# Shaping a two-helix minibinder for a TadE family protein

The starting design is a 78-residue minibinder, two helices joined by a short loop, lying along a TadE family protein from Alphaproteobacteria. The target sequence may represent just one domain.

Target: MSGPKTRQRFAALIKNGDGAAAVEFALVSIPLFWMLMGTLEFGAMSLVQTSLDSAVAEVGRDIRTGTAQTTGLTKTDLEAAICDNLNDILSLECAGNLFLDVDRYDSFANVNSGTPVANGAMDAGQIGYTPGGANEVILVRAYYQWEVFTPLFGAVFANMQDGKRLVVSSMMFRNEPF

Starting design: SDDEAEEVRKEDIRYRIEQLKKDIEVQEKFVEFLKFIYEEAGPYLSERSKGLIEFMIKGTEDAIKYMKEDLKELEEQL

Structure prediction before any mutation:
């Protein structure tokens, strides 16, 4: 709670002509810069979310139609395609941050929807690539680890151990009878 | 079944809702900080600086309004 002594000290700083201009500049400029950085970061994260959704839909169609299976597309091929989609607008580091998980099930009843995170980090043992055959149920999930850059946002926005925020997109479907 | 596919969709929406709520909380704390500066330092600031802080407050309040509308739309998809 601000008291009279705090206001008196602040007033003294402002009334000192040489110091007052510096204090006034800092009180306006620091919040403005923080607001600008935060706005850019929210915008960039929104673009990543939208691009990831689009990329998952494209990968999903390739798997659902059997195109990925018949042309022999690998996990690495599909991750590269997702990364290219993300980097049409942004310059993102995909190595170590982008993860594609494709799981096959005999029916919808057997789906395991758990997130592949252990101890605040992506667990490679829970990530696989099984695009399946005709008429099988497929869950496609893509993950991007966004590094939070706006000062002080990491304590609130990060949900990973290393100060990153996980952006997730998923799609579940039954493969066509290809 | 369609019920299980629908549940995967809802889990994604719930995750996005939780993240958006955190984003809104940050913006609300920032508005509180700006209002604190305006109230405590305002009498000692130039009219230009006070106007700029007011502009930042209103801009952030507008952003919160749109984020809450987005939150409502996500919640309706559950």
């Amino acid at each position: 709670m601000s008291g009279p002594k705090t206001r008196q000290r602040f007033a003294a700083l402002i009334k000192n002509g040489d110091g007052a201009a510096a204090v006034e500049f800092a009180l306006v400029s620091i919040p403005l810069f923080w607001m600008l950085m935060g706005t850019l970061e929210f915008g960039a994260m929104s673009l990543v979310q939208t691009s990831l959704d689009s990329a998952v839909a494209e990968v999903g169609r390739d798997i659902r139609t059997g195109t990925a299976q018949t042309t022999g597309l690998t996990k690495t091929d599909l991750e590269a395609a997702i990364c290219d989609n993300l980097n049409d607008i942004l310059s993102l580091e995909c190595a170590g941050n982008l993860f594609l998980d494709v799981d096959r099930y005999d029916s919808f009843a057997n789906v395991n929807s758990g997130t592949p995170v252990a101890n605040g980090a992506m667990d490679a043992g829970q990530i696989g690539y099984t695009p399946g055959g005709a008429n099988e149920v497929i869950l496609v999930r893509a993950y991007y680890q966004w590094e939070v850059f706006t000062p002080l946002f990491g304590a609130v926005f990060a949900n990973m151990q290393d100060g990153k925020r996980l952006v997730v997109s998923s799609m579940m479907f039954r493969n066509e009878p290809f | 079944s369609d019920d299980e596919a629908e549940e995967v969709r809802k889990e994604d929406i719930r995750y996005r809702i939780e993240q958006l709520k955190k984003d809104i909380e940050v913006q609300e704390k920032f508005v509180e900080f700006l209002k604190f500066i305006y109230e405590e330092a305002g009498p000692y600031l130039s009219e230009r600086s006070k106007g700029l802080i007011e502009f930042m407050i209103k801009g952030t309040e507008d952003a919160i309004k749109y984020m809450k509308e987005d939150l409502k739309e996500l919640e309706e998809q559950l």

The binder's first helix runs from the target's strands, around Val168 and Met172, past Arg165 to a hydrophobic helical surface near Pro31. Its loop and second helix meet the target from Glu24 to Met35.

All structures and binding effects here are computed, not measured. Each step alters the incumbent, the best design so far, and substitutions always refer to the binder.

## Along the first helix

### What do Y15F and Q27E do together?

Prediction: The pair destabilizes the complex. The binder's Tyr15 hydrogen-bonds to the target's Asn159 and the backbone of Leu166. Phenylalanine keeps ring contact with target Val168 and rests against Leu166, but has no hydroxyl for those bonds. Binder Gln19 also loses its hydrogen bond to target Arg165, while position 27 only grazes target Phe42 either way. Lost polar anchoring may explain the setback, and the starting design stays.

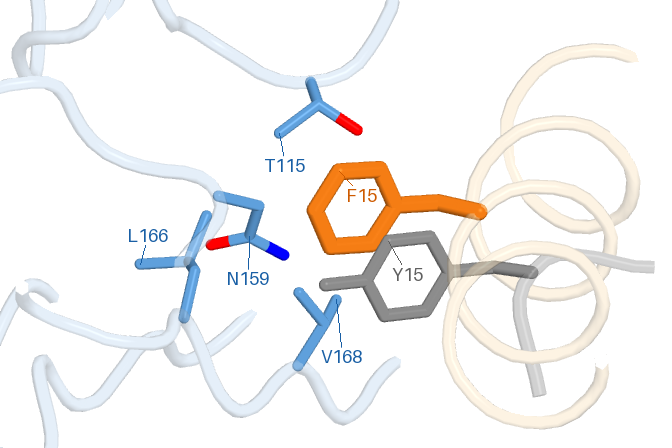
Y15F near target Asn159, Leu166 and Val168, with the old side chain gray, the new one orange and target residues blue. Here and below, any dashes link polar atoms that lie close in one sampled model; the text counts only contacts that most of the models share.

### How does E40H fare?

Prediction: It comes out about level and is not kept. The binder's Glu40 forms a salt bridge with the target's Arg7, whereas histidine finds no steady partner. That bridge apparently contributes little.

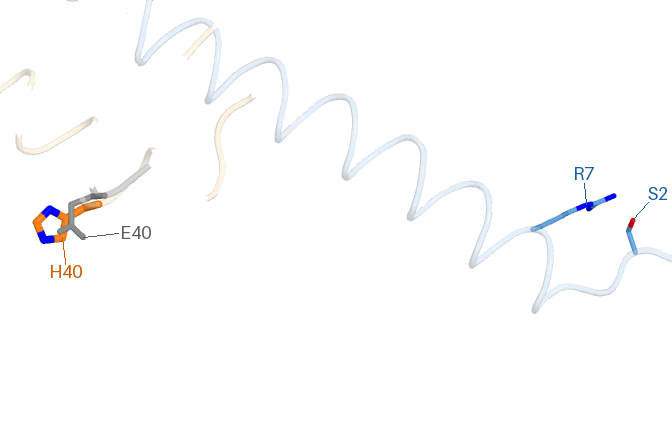
E40H beside target Ser2 and Arg7.

### What about Q19H with F30Y?

Prediction: The variant falls far behind, with no reliable placement on the target. In the incumbent, Gln19 hydrogen-bonds to target Arg165, and Phe30 nestles against target Pro31, Trp34 and Met35. A hydroxyl may be unwelcome in that oily patch, but either substitution could be responsible.

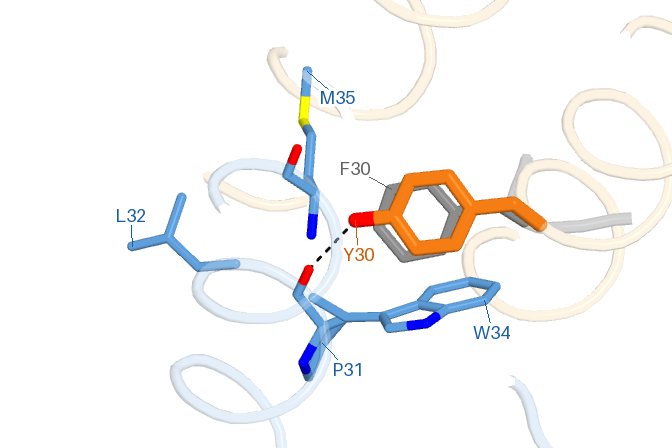
F30Y with target Pro31, Leu32, Trp34 and Met35.

### What happens when Y15F is paired with D70E?

Prediction: This pair comes out behind the incumbent. Binder position 70 has no steady target contact in either form. Phe15 again gives up tyrosine's hydrogen bonds, and binder Gln19 trades its bond to target Arg165 for one to the Leu166 backbone. Binder Arg16 also loses its salt bridge to target Asp53. The disturbed polar network is a plausible cause.

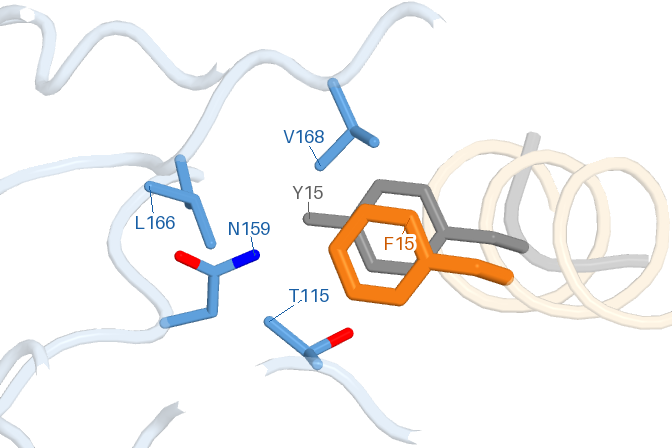
Y15F among target Thr115, Asn159, Leu166 and Val168.

## The target's strands and neighboring helices

### What comes of D2W, E11N, D12M and I37L?

Prediction: Together they stabilize the complex, and the variant becomes the incumbent. Asp2 had no steady partner, but Trp2 lies against the target's Val137, Met172 and Phe173. Where Asp12 skimmed the strands, Met12 settles against target Arg141, Tyr143, Val168 and Ser170.

Asn11 drops glutamate's hydrogen bond to target Ser113, and position 37 still only brushes target Leu27 and Pro31. Covering the strands with hydrophobic side chains in place of acids probably helps, though no single substitution can claim the credit.

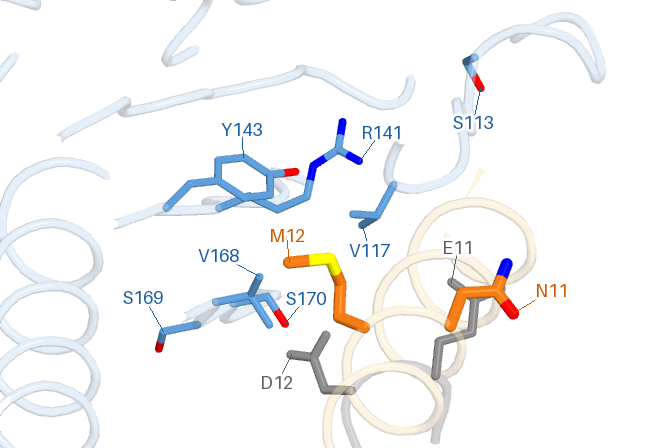
D12M and E11N near target Ser113, Arg141, Tyr143, Val168 and Ser170.

### Does A41I change the picture?

Prediction: The complex is about as stable as before, so alanine stays. Both side chains make only glancing contact with the target's Leu27, and the extra bulk finds nothing more to hold.

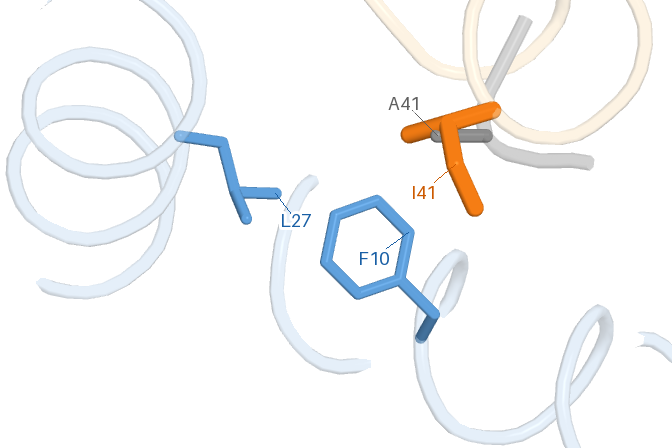
A41I near target Phe10 and Leu27.

### How do S1L, R9H, R16H and I53W play out?

Prediction: The set comes out far behind, without a trustworthy bound structure. In the incumbent, Ser1 makes a backbone hydrogen bond with target Asp106. Binder Arg9 leans on target Met172, Arg16 on Gln49 and Val168, and Ile53 on Val28. Histidine lacks arginine's reach, and tryptophan may crowd isoleucine's site, but these effects cannot be separated.

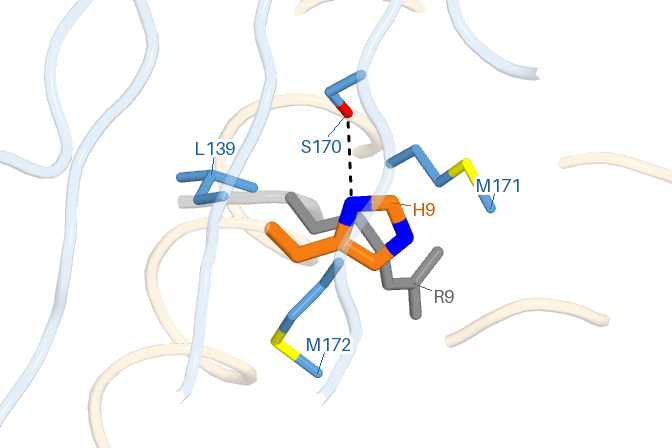
R9H beside target Leu139, Ser170, Met171 and Met172.

### What follows from V8W, Q19Y, V26F and F30I?

Prediction: The design drops far behind, and no dependable binding arrangement emerges. The incumbent's Val8 fits against target Tyr105, Leu139 and Arg141, and its Gln19 now bonds to target Asn159. Binder Val26 touches target Val156 and Phe157, while Phe30 covers the Pro31 patch. Forcing large rings into occupied sites while removing Phe30's ring could spoil the fit in several places.

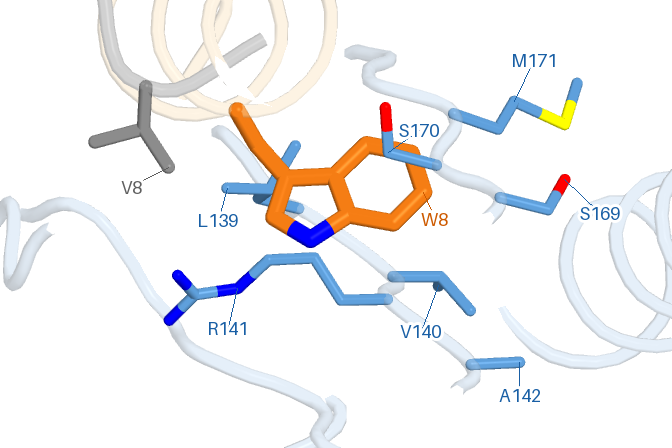
V8W, with the variant laid onto the earlier design's pose, near target Leu139, Arg141 and Ser170.

## Around target Leu166 and Arg165

### What is the effect of Y15F with Q19N?

Prediction: The pair stabilizes the complex and is carried forward. Phe15 again loses the hydroxyl's bonds and sits against target Leu166 and Val168. This time Asn19 hydrogen-bonds to Arg165 and the Leu166 backbone as well as Asn159, where glutamine bonded only to Asn159.

The shorter amide seems to take over tyrosine's polar role, which could explain why earlier Y15F variants trailed. The rest of the binder has also changed since then, and Q19N is not tested alone.

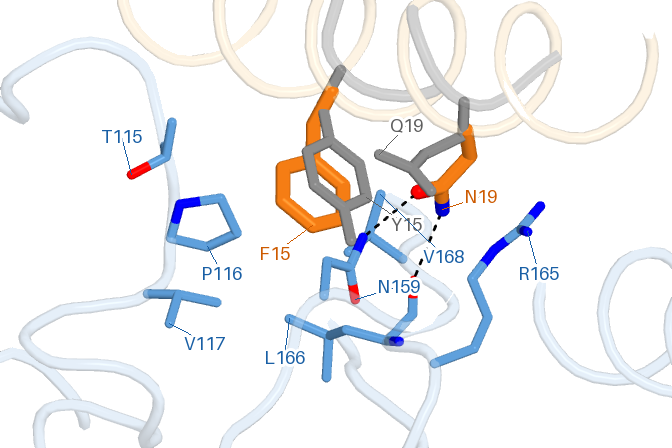
Y15F and Q19N with target Asn159, Arg165, Leu166 and Val168.

### Where do W2E and F15E lead?

Prediction: They strongly destabilize the complex, and the binder shifts position. Glu2 loses tryptophan's contact with target Val137 and Met172. Glu15 leaves target Leu166 and Val168 for a salt bridge with Arg141, which apparently cannot make up for the lost hydrophobic contacts.

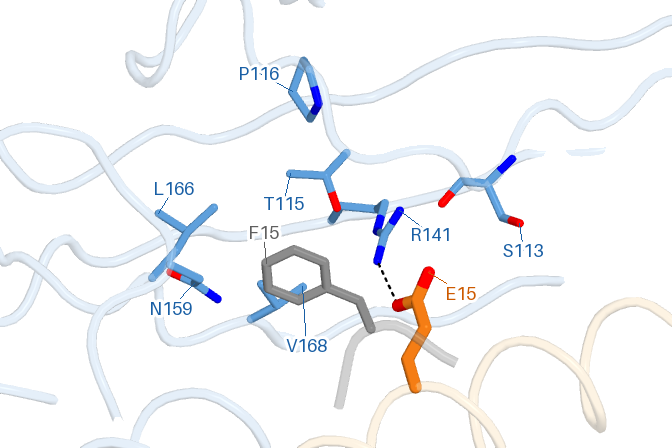
F15E near target Arg141, Leu166 and Val168.

### How does the complex respond to N19L and S49Q?

Prediction: It is greatly destabilized. Leucine's side chain cannot hydrogen-bond, and it scarcely reaches asparagine's partners, target Asn159, Arg165 and Leu166. Gln49 abandons serine's bond to target Glu24 and touches Val28 instead, while binder Ser46 loses its backbone bond to Glu24. Both polar sites suffer, so either may account for the decline.

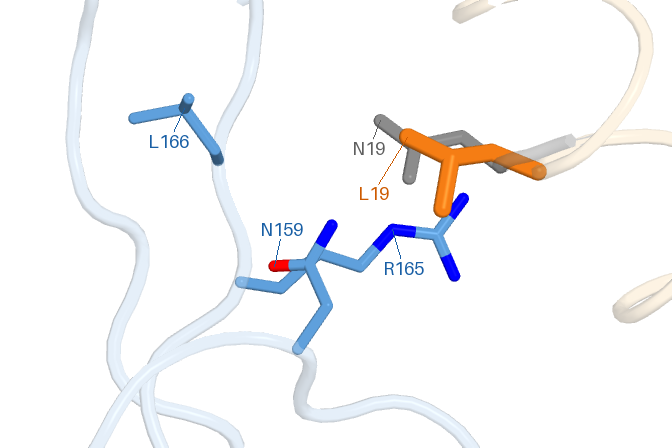
N19L facing target Asn159, Arg165 and Leu166.

## The second helix and the loop

### What does A63F do?

Prediction: It stabilizes the complex and joins the incumbent. Alanine made no steady target contact, but Phe63 reaches the target's Phe42, which binder Leu20 now touches too. Binder Arg16 loses its salt bridge to target Asp53, and Gln27 its contact with Phe42. With only one substitution made, the gain belongs to A63F, most likely through hydrophobic burial around Phe42.

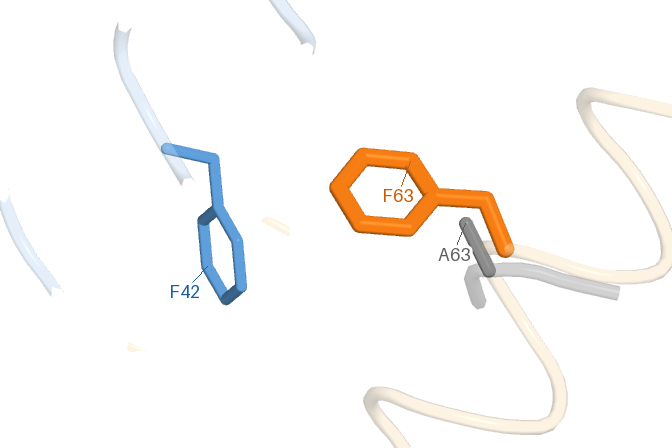
A63F next to target Phe42.

### And L45F?

Prediction: It finishes roughly even, and leucine stays. Leu45, in the binder's loop, rests on target Glu24, and phenylalanine extends that contact to Leu27 and Val28. Binder Met12 meanwhile loses touch with target Tyr143. A wider footprint brings no clear advantage here.

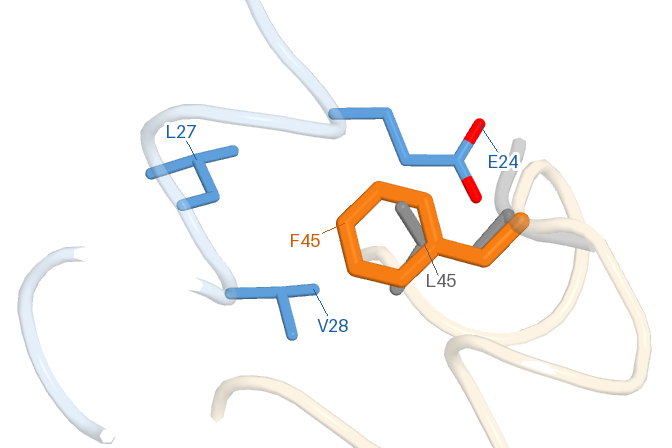
L45F with target Glu24, Leu27 and Val28.

### Does E73K matter?

Prediction: Stability is essentially unchanged, and the substitution is left out. Neither side chain, near the end of the binder's second helix, engages the target steadily, which probably explains why reversing the charge does so little.

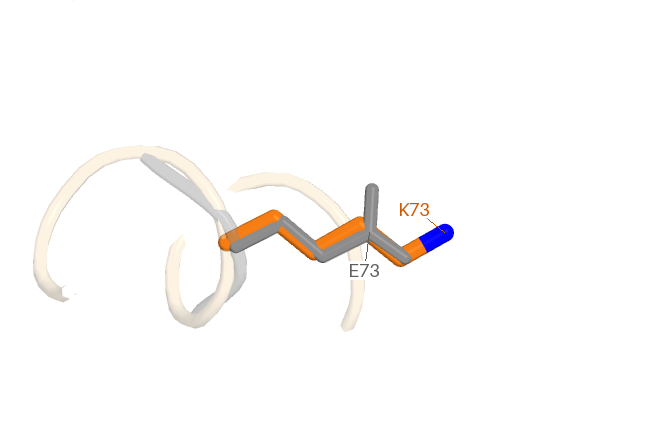
E73K, with no target residue close enough to draw.

## Back along the first helix

### What results from M12K, F15M, L37A and L45A?

Prediction: The variant lands far behind, and its position on the target is uncertain. The incumbent's Met12 lies against target Arg141, Tyr143 and Ser170, and its Phe15 against Leu166 and Val168. Binder Leu37 and Leu45 touch target Leu27 and Glu24, respectively. Lysine could be repelled by Arg141, and the other substitutions remove a ring or trim hydrophobic bulk. Any of these might contribute.

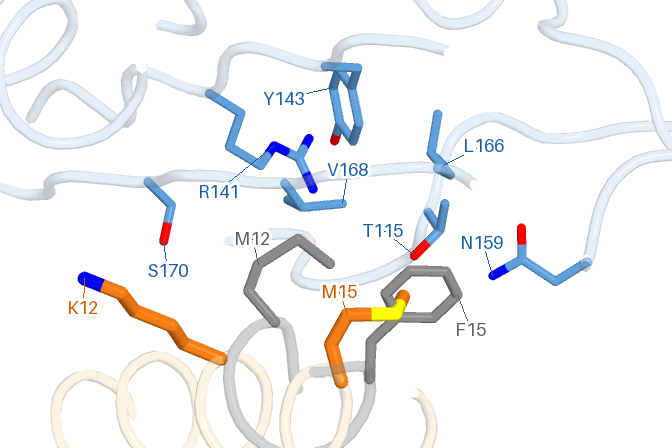
M12K and F15M near target Arg141, Tyr143, Leu166, Val168 and Ser170.

### What does E25K bring?

Prediction: It neither gains nor loses appreciably, and the incumbent stands. Binder position 25 has no lasting target contact as glutamate or lysine, so its charge seems unimportant.

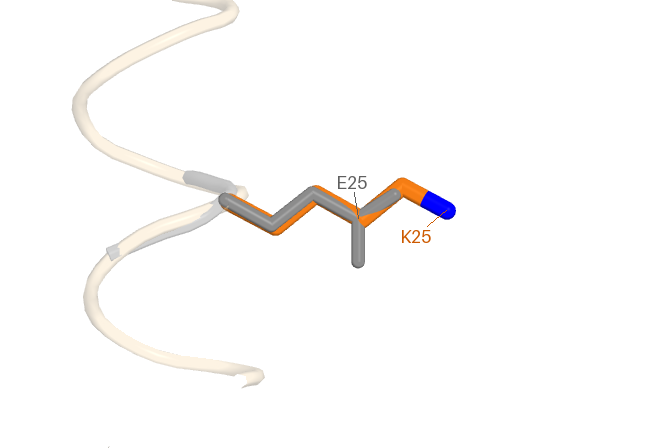
E25K, with no target residue near enough to show.

## What this target wants from a binder

The best design carries D2W, E11N, D12M, Y15F, Q19N, I37L and A63F. It comes out far ahead of the start in the prediction, with a confidently modelled interface.

Final design: SWDEAEEVRKNMIRFRIENLKKDIEVQEKFVEFLKFLYEEAGPYLSERSKGLIEFMIKGTEDFIKYMKEDLKELEEQL

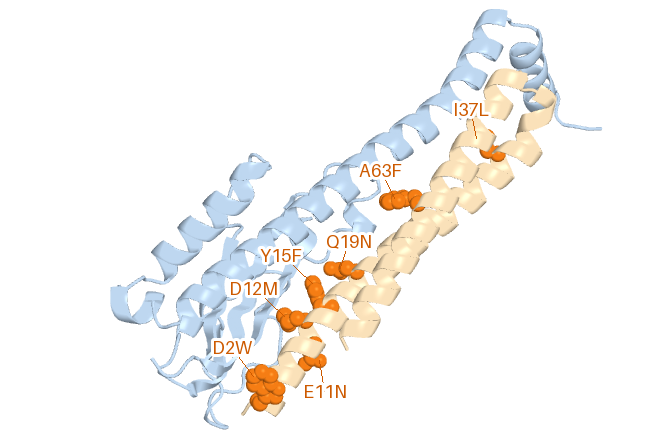
The final complex, with the target pale blue, the binder pale orange and side chains that differ from the start as orange spheres.

The predictions favor hydrophobic cover over the target's strands: binder Trp2 by target Met172 and Phe173, Met12 by Tyr143, and Phe15 on Leu166 and Val168. On the target's helices, they favor an aromatic ring at binder position 63 against Phe42, with binder Phe30 and Met56 retained over Pro31 and Met35.

The favored polar anchors are small. Binder Asn19 sits by target Asn159 and Arg165, and is the partner alongside which Phe15 comes out ahead. Binder Ser46 and Ser49 hydrogen-bond to target Glu24, and binder Asp23 keeps its salt bridge to Arg165.

The predictions argue against charges at binder positions 2, 12 and 15, against bulky or nonpolar replacements at 19, and against disturbing Phe30 or Ser49, though all of that evidence comes from combined substitutions. The changes tried at 25, 40, 41, 45 and 73 make little predicted difference when made alone.